# Reshaping a minibinder against GrpE

The starting design was an 88-residue, three-helix minibinder set against GrpE, a co-chaperone from Stenotrophomonas maltophilia.

Target sequence: MNHEHPDIESQQSAADAAAAAGVNDEVERLRAELDQVKADVLRERADLENQRKRVARDIEQARKFANEKLLGELLPVFDSLDAGLKAAGDDAHPLREGLELTYRQLLKVAGDNGLVLLDPTGQPFNPEHHQAISQVPTPGAAPGSVVTVFQKGYLLNERLLRPALVVVAAD

Starting binder: SERELIRRAIRSLLRRARRLIRRFRRIPKDEDTRRMRRRFREYLRIFRRLIRRAMELDGGPDDPEIQPLMVEAFQALKEMERLVDERQ

Predicted complex (target, then binder):
Amino acid sequence: MNHEHPDIESQQSAADAAAAAGVNDEVERLRAELDQVKADVLRERADLENQRKRVARDIEQARKFANEKLLGELLPVFDSLDAGLKAAGDDAHPLREGLELTYRQLLKVAGDNGLVLLDPTGQPFNPEHHQAISQVPTPGAAPGSVVTVFQKGYLLNERLLRPALVVVAAD
Amino acid sequence: SERELIRRAIRSLLRRARRLIRRFRRIPKDEDTRRMRRRFREYLRIFRRLIRRAMELDGGPDDPEIQPLMVEAFQALKEMERLVDERQ
Repeated sequence: MNHEHPDIESQQSAADAAAAAGVNDEVERLRAELDQVKADVLRERADLENQRKRVARDIEQARKFANEKLLGELLPVFDSLDAGLKAAGDDAHPLREGLELTYRQLLKVAGDNGLVLLDPTGQPFNPEHHQAISQVPTPGAAPGSVVTVFQKGYLLNERLLRPALVVVAAD
Repeated sequence: SERELIRRAIRSLLRRARRLIRRFRRIPKDEDTRRMRRRFREYLRIFRRLIRRAMELDGGPDDPEIQPLMVEAFQALKEMERLVDERQ
């Protein structure tokens, strides 16, 4: 019998190494699966938080503009009150004073709900808020300034409901 | 003067209307354009009536009778412009 035959201990060490390699492969596969699950959970948590932030923004926008249609339909009422006060002149009269108080109170209520008056006489023309009927040579006025306002404009918070309708001083 | 301001604004609107009328005359007269051509002519009649009334008044820009005439005339002009612009 020659001791050149494979060592029984060397064959057992190879089998033990093969078994350990199989266990290590299973452990690495399970770790990879666990890491994927953890990544998926983190991704889902981030997605949910982004959705919650979007919903919160949508609710805020809905509140800011809930009254847009109503306030927009009130603009002719503001126009009529303004015209009525101009027609009544500056004379102290109980009816005129009552009308002016009513107008101021209505503007206060609308303003508390985000309505902003645009009455830009003497200000630079702003194409984001103003619409020019015409440009007219106007001695004494800065070129590009609003000379007169034919129709007042309104914002709801940051949204333009109606531009101010103006005449602009020509160069 | 405030009266002169109104006159100059009216002249500006009339110049814009003349340009729109020239563009309108170039639109084909067929069934596809029949409704828009009727609408344009209707707004043109409204515009002319409102401008004539504004020219008859003696007030300035803050006059409560002139102010709505100028606003409505401008709105009629914008509708005429929209109708013509849809055909380009």

Helices 1 and 3 lay across a largely hydrophobic patch on GrpE's strands. From helix 1, Leu5 touched the target's Val136, Val147 and Thr148, Ile6 met its Phe150, and Leu13 its Ile133. From helix 3, Gln67, Met70 and Val71 gathered around GrpE's Phe150, while Phe74 rested against its Gln131, Ile133 and Leu165. The binder's Pro64 leaned on a neighbouring target helix.

All structures and effects on binding here were computed, not measured. Each trial made replacements in the best binder so far, called the reference.

## Trial 1: Leu5Met, Phe74Ser

The variant with methionine in place of Leu5 and serine in place of Phe74, modelled with the target, was seemingly a weaker binder. It could not be placed reliably on GrpE. Small, polar serine probably left bare the surface that phenylalanine had covered, though the methionine may also have contributed.

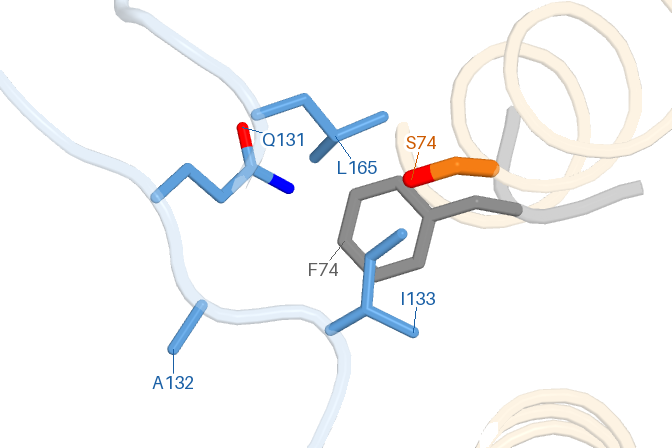
Serine in place of Phe74 near GrpE's Gln131, Ile133 and Leu165, with the old side chain gray, the new one orange and target residues blue. In every panel, a dashed line is a polar contact in that particular model; a bond that most other predictions lack is treated as absent in the text.

## Trial 2: Leu5Ile, Leu13Phe

What happened to predicted binding with isoleucine in place of Leu5 and phenylalanine in place of Leu13 was that it stayed put. Ile5 only grazed the target, while Phe13 kept leucine's contact with GrpE's Ile133. A new hydrogen bond from the binder's Lys78 to the target's Gln131 may have offset the looser packing.

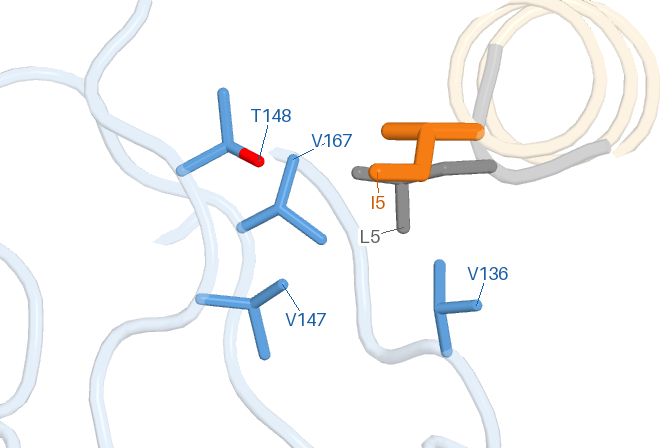
Isoleucine in place of Leu5, beside GrpE's Val136, Val147, Thr148 and Val167.

## Trial 3: Met80Leu, Asp85Glu

With leucine in place of Met80 and glutamate in place of Asp85, computed binding stayed level. Both were conservative replacements late in helix 3, and neither position held a lasting contact with GrpE before or after.

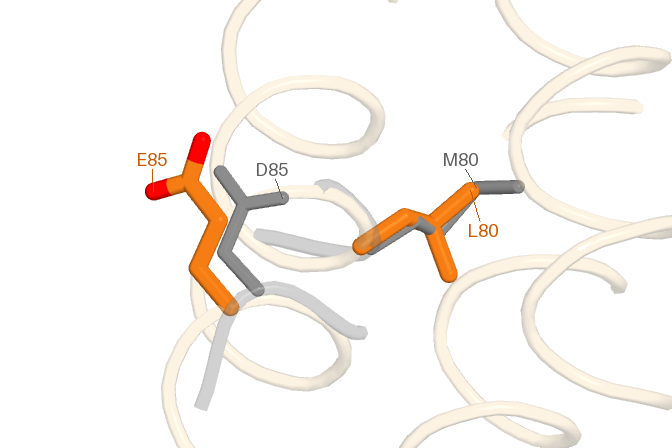
Leucine in place of Met80 and glutamate in place of Asp85, with no target residue close enough to draw.

## Trial 4: Ile6Trp, Asp62Tyr

After tryptophan went in place of Ile6 and tyrosine in place of Asp62, the binder showed a large loss in predicted affinity. Ile6 had rested on GrpE's Phe150, and the loop residue Asp62 had brushed its Lys86. No dependable arrangement emerged, so crowding by the bulky rings and loss of a favorable negative charge were only possible explanations.

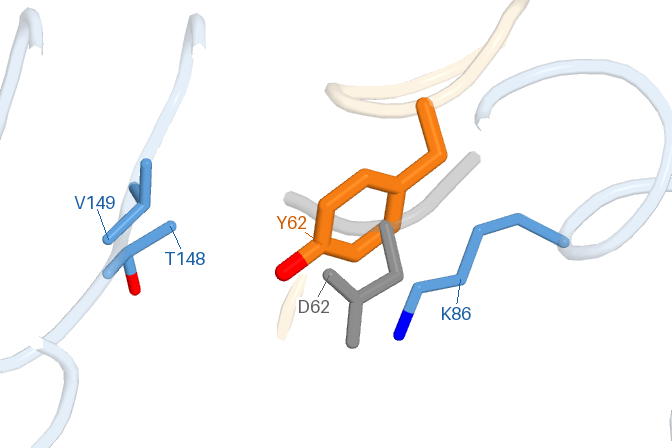
Tyrosine in place of Asp62, near GrpE's Lys86, Thr148 and Val149.

## Trial 5: Ser12Ala, Phe40Ile

Modelled in the complex, the variant with alanine in place of Ser12 and isoleucine in place of Phe40 seemed no different as a binder. Serine and alanine both skimmed GrpE's Ser134, suggesting that the hydroxyl added little at this stage. Position 40, on helix 2, stayed out of the interface.

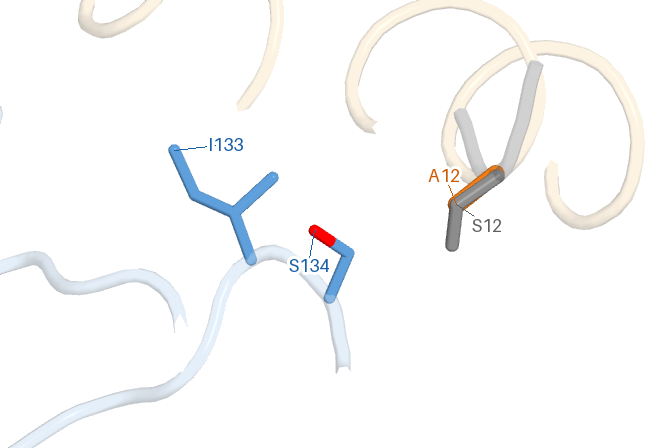
Alanine in place of Ser12, beside GrpE's Ile133 and Ser134.

## Trial 6: Ala9Ile, Leu57Gly

Given isoleucine in place of Ala9 and glycine in place of Leu57, predicted binding went up. Alanine's methyl group had scarcely reached the target from helix 1, whereas isoleucine settled against GrpE's Val136, Phe150 and Val167. Filling that hydrophobic space was the likelier cause, since loop position 57 made no steady contact, but the replacements were not tested apart. Both were carried into the new reference.

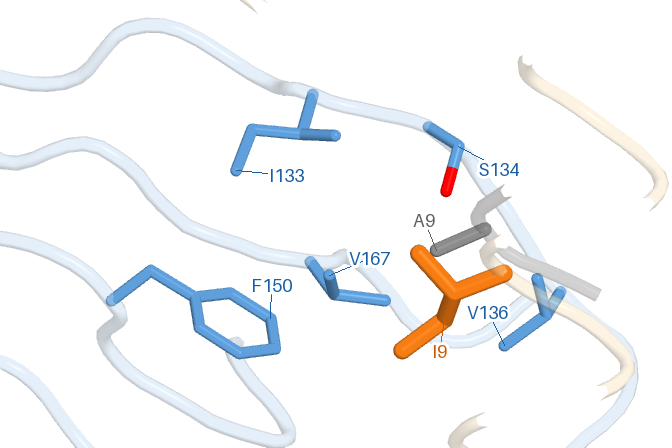
Isoleucine in place of Ala9, among GrpE's Ser134, Val136, Phe150 and Val167.

## Trial 7: Arg7Leu, Glu56Ser

With leucine in place of Arg7 and serine in place of Glu56, modelled binding fell. Neither position, in helix 1 and a loop respectively, engaged GrpE. The binder's neighbouring Arg8 lost its contact with the target's Val136 and its hydrogen bond to the backbone of Pro137, although binder Asp62 gained a salt bridge to target Lys86. The effect was presumably indirect.

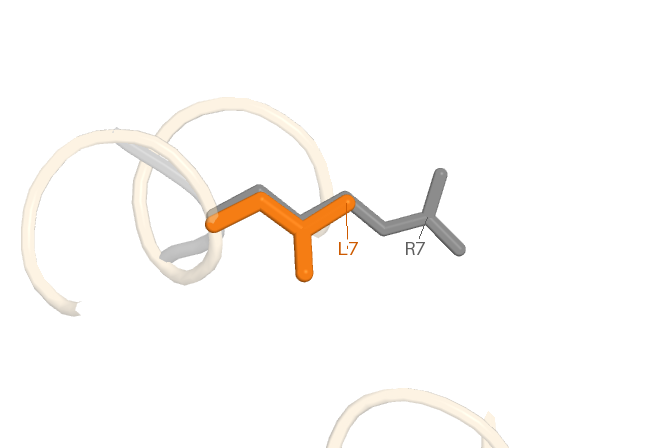
Leucine in place of Arg7, with no target residue within drawing range.

## Trial 8: Arg7Leu, Val84Ile

After leucine was put in place of Arg7 and isoleucine in place of Val84, the binder showed a loss in computed affinity relative to the reference. Neither site had steady target contacts, yet Arg8 again slipped off GrpE's Val136. The repetition pointed toward Leu7, perhaps because this position suited a polar side chain.

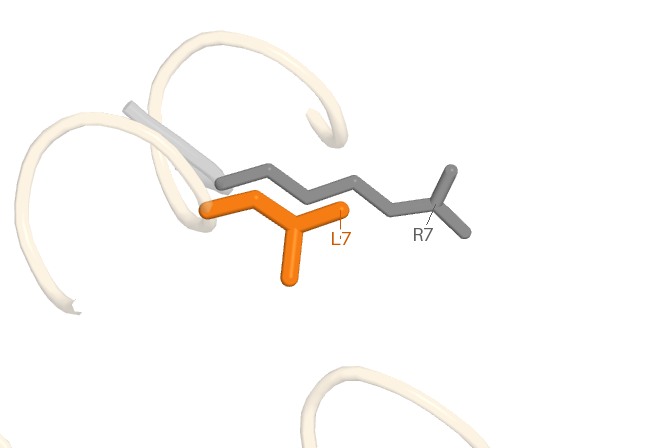
The binder's position 7, with leucine in place of arginine and no target residue nearby.

## Trial 9: Arg8Ala, Gln67Ala

The modelled variant with alanine in place of both Arg8 and Gln67 appeared to bind as well as the reference. Gone were Arg8's hydrogen bond to GrpE's Pro137 backbone and Gln67's bonds to its Lys86 and Val149 backbone. Such bonds compete with water and may have been worth little, or a new one from binder Ser12 to target Ser134 may have compensated.

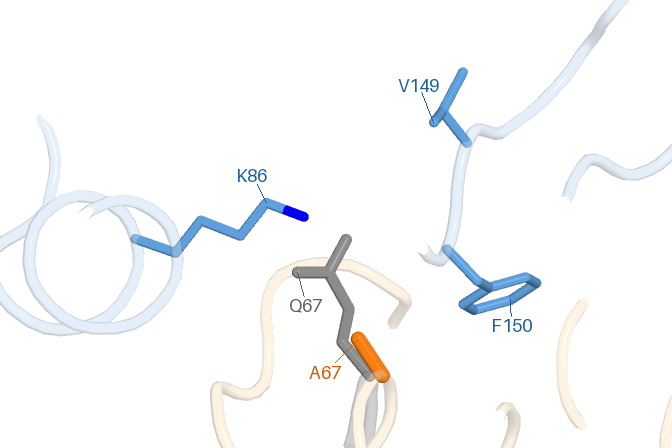
Alanine in place of Gln67, near GrpE's Lys86, Val149 and Phe150.

## Trial 10: Arg16Val, Phe74Ile

What happened with valine in place of Arg16 and isoleucine in place of Phe74 was that predicted binding went down sharply. Arg16, on helix 1, had hydrogen-bonded to the backbone of GrpE's Ile133, which valine's side chain cannot do. Isoleucine also lacked Phe74's broad, flat face. Either loss could have mattered, and the binder's placement became uncertain.

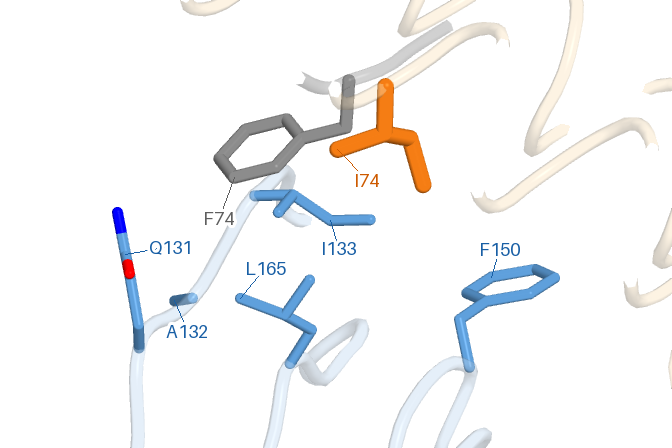
Isoleucine in place of Phe74, beside GrpE's Gln131, Ile133 and Leu165.

## Trial 11: Arg8Gln, Ala17Phe, Phe47Arg, Leu77Phe

With glutamine in place of Arg8, arginine in place of Phe47, and phenylalanine in place of both Ala17 and Leu77, computed binding fell steeply. Only Arg8 had steadily touched GrpE, and the variant gave no trustworthy complex. Added bulk on helices 1 and 3, plus a charge replacing a ring on helix 2, may have disturbed the binder's own fold.

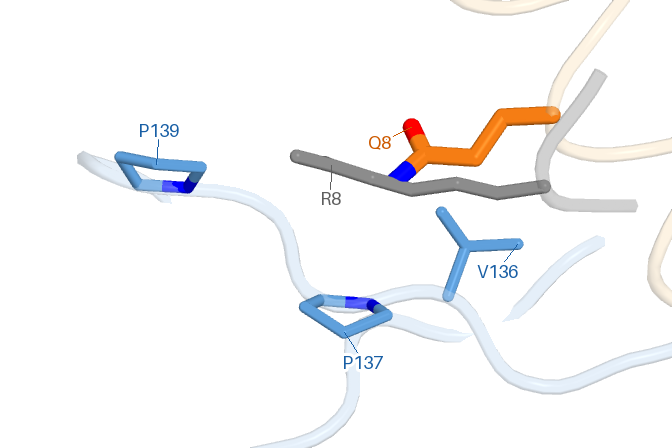
Glutamine in place of Arg8, near GrpE's Val136, Pro137 and Pro139.

## Trial 12: Leu13Val, Phe74Leu

After valine went in place of Leu13 and leucine in place of Phe74, the binder showed a large loss in expected affinity. Both original residues had pressed on GrpE's Ile133, from different helices. The smaller pair yielded no well-defined binding position, suggesting that hydrophobicity without enough reach was insufficient here.

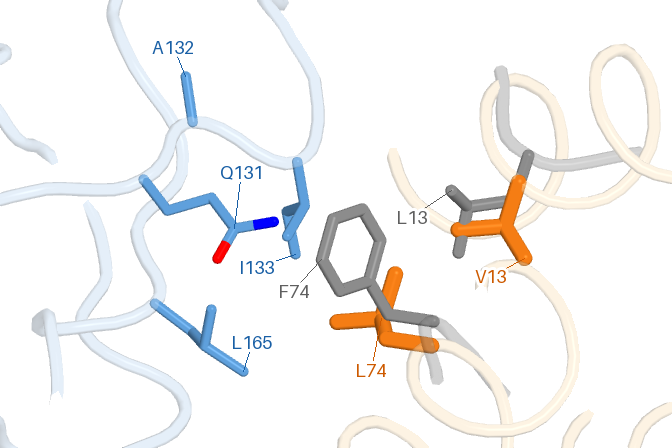
Leucine in place of Phe74 and valine in place of Leu13, around GrpE's Gln131, Ile133 and Leu165.

## Trial 13: Ile9Thr, Ala17Phe, Gln67Pro, Gln75Asn

The variant with threonine in place of Ile9, phenylalanine in place of Ala17, proline in place of Gln67 and asparagine in place of Gln75 was modelled as a weaker binder. Thr9 touched GrpE's Ile133 and hydrogen-bonded to its Ser134, but left its Val136, Phe150 and Val167, plausibly a poor trade. Pro67 gave up glutamine's hydrogen bonds and may have strained helix 3. Phe17 and Asn75 made no lasting target contact.

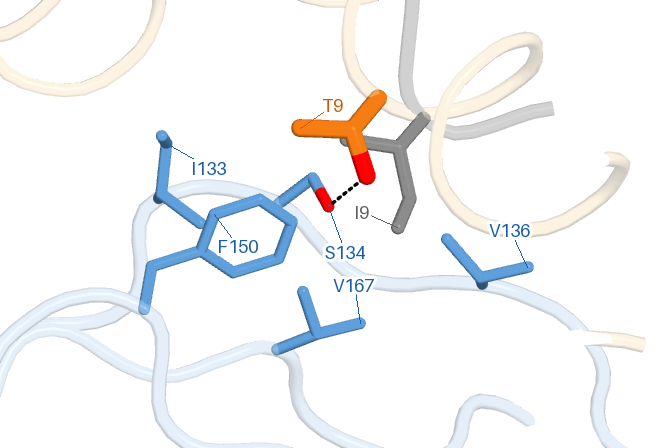
Threonine in place of Ile9, among GrpE's Ile133, Ser134, Val136, Phe150 and Val167.

## Trial 14: Arg8Ala, Gln75Arg

Given alanine in place of Arg8 and arginine in place of Gln75, predicted binding stayed put. Ala8 still touched GrpE's Val136 but lost the bond to its Pro137, while the longer Arg75 reached from helix 3 to hydrogen-bond with the target's Gln151. Arginine again looked dispensable at position 8.

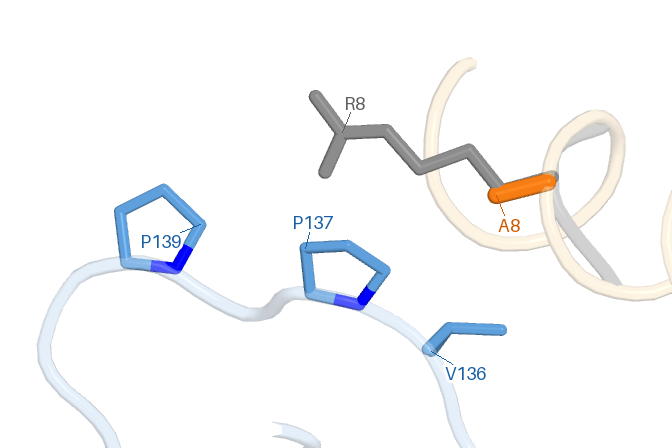
Alanine in place of Arg8, beside GrpE's Val136, Pro137 and Pro139.

## Trial 15: Gln67Asp, Phe74His

With aspartate in place of Gln67 and histidine in place of Phe74, modelled binding fell a long way. The binder had no convincing seat on GrpE. Histidine kept a ring, but a smaller, more polar one that probably suited the target's Ile133 and Leu165 less well. Aspartate may also have been unwelcome beside the target's Val149 backbone.

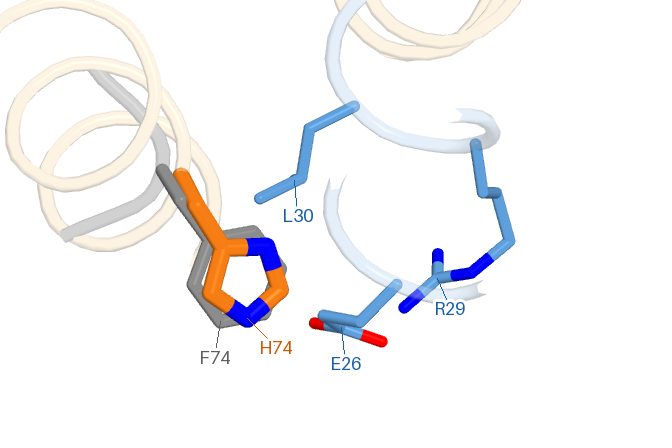
Histidine in place of Phe74, with the old binder laid onto the new pose and GrpE's Glu26, Arg29 and Leu30 drawn.

## Trial 16: Ile6Val, Arg8Gln, Arg11Glu, Pro68Arg

After valine went in place of Ile6, glutamine in place of Arg8, glutamate in place of Arg11 and arginine in place of Pro68, the binder showed a slight gain in predicted affinity. The contacts did not explain it. Val6 no longer reached GrpE's Phe150, Gln8 kept only the packing against its Val136, and positions 11 and 68 stayed clear of the target. Removing a proline may have steadied helix 3. All four replacements entered the reference.

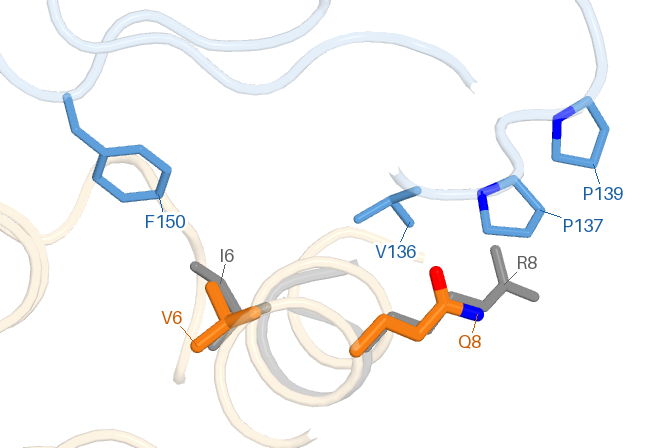
Glutamine in place of Arg8 and valine in place of Ile6, near GrpE's Val136, Pro137 and Phe150.

## Trial 17: Pro64Trp, Ile66Trp, Met70Trp, Phe74Ile

Modelled with GrpE, the variant with tryptophan in place of Pro64, Ile66 and Met70 and isoleucine in place of Phe74 seemed a far weaker binder. Pro64 had fitted against the target's Lys86 and Ala87, and Met70 against its Phe150, which Ile66 only brushed. Three large rings may have overcrowded helix 3 just as Phe74 was lost, but the resulting complex was too uncertain to tell.

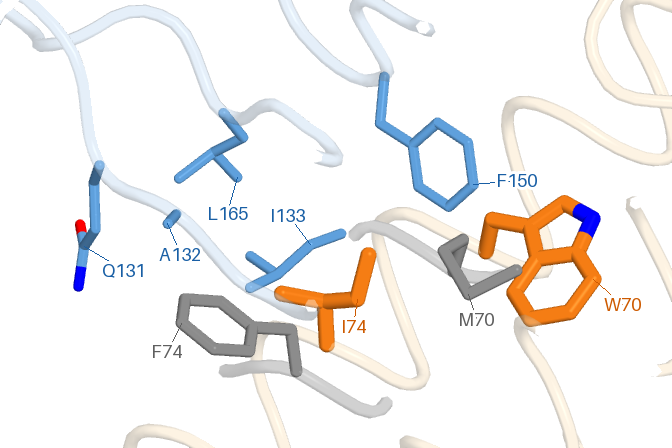
Isoleucine in place of Phe74 and tryptophan in place of Met70, beside GrpE's Ile133, Phe150 and Leu165.

## Trial 18: Ile9Val, Gln88Glu

What happened to computed binding with valine in place of Ile9 and glutamate in place of Gln88 was that it went up. Valine kept GrpE's Val167 and exchanged its Phe150 for Ser134. The binder's Leu5 regained target Thr148, and its Pro64 regained target Ala83, so a side chain one carbon smaller may have let the helices settle better. The terminal Glu88 made no steady contact, though its charge could have contributed. Both replacements were carried forward.

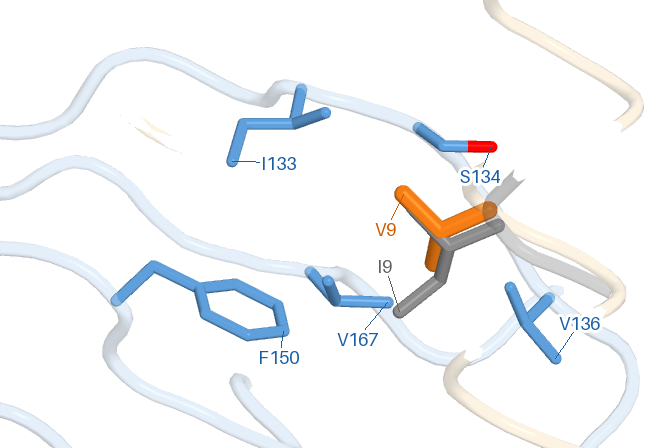
Valine in place of Ile9, among GrpE's Ser134, Val136, Phe150 and Val167.

## Trial 19: Leu5Arg, Gln8Arg, Val9Ala, Arg25Lys

With arginine in place of both Leu5 and Gln8, alanine in place of Val9 and lysine in place of Arg25, predicted binding fell sharply. Arg5 touched GrpE's Val147 and hydrogen-bonded to its Thr148 but left its Val136, while Ala9 hardly reached the surface valine had covered. Arg8 still met the target's Val136, and Lys25 stayed off the interface. Thinner hydrophobic packing at positions 5 and 9 was the likeliest cause.

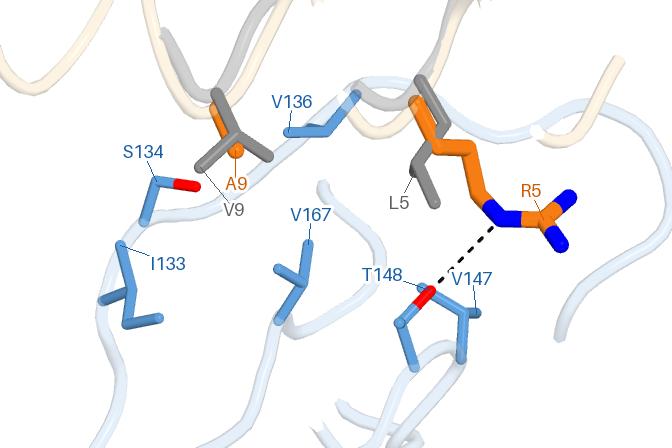
Arginine in place of Leu5 and alanine in place of Val9, near GrpE's Val136, Val147, Thr148 and Val167.

## The final design and what GrpE wants

The best design came from trial 18. It carried Val6, Gln8, Val9, Glu11, Gly57, Arg68 and Glu88, and was predicted to bind far better than the start, with moderate confidence in its interface.

Final binder: SERELVRQVIESLLRRARRLIRRFRRIPKDEDTRRMRRRFREYLRIFRRLIRRAMEGDGGPDDPEIQRLMVEAFQALKEMERLVDERE

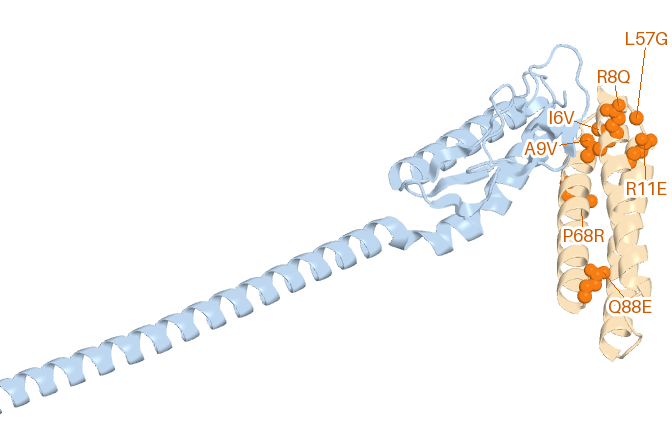
The final complex, with GrpE pale blue, the binder pale orange and side chains that differ from the start as orange spheres.

On helix 1, the predictions favored a hydrophobic ridge: Leu5 against GrpE's Val136 and Thr148, a branched nonpolar residue at position 9 against its Val167, and leucine or phenylalanine at position 13 against its Ile133. At position 9, designs with valine or isoleucine did better than those with alanine or threonine.

On helix 3, they favored keeping Pro64 against the target's helix, Met70 on its Phe150, Val71 on its Gln151 and Leu165, and especially Phe74 across its Gln131, Ile133 and Leu165. Every variant lacking that phenylalanine fared worse, although each carried other replacements too. Polar contacts seemed more negotiable. The final binder's Ser12, Gln67 and Lys78 hydrogen-bonded to GrpE's Ser134, Lys86 and Gln131 respectively, yet earlier designs had tolerated alanine at positions 8, 12 and 67.

The predictions argued against crowding the interface with tryptophans, putting a charge at position 5, or shrinking the residues around GrpE's Ile133. They also advised care away from the contact surface, particularly with leucine at position 7 and with changes in size or charge that could upset the helical bundle.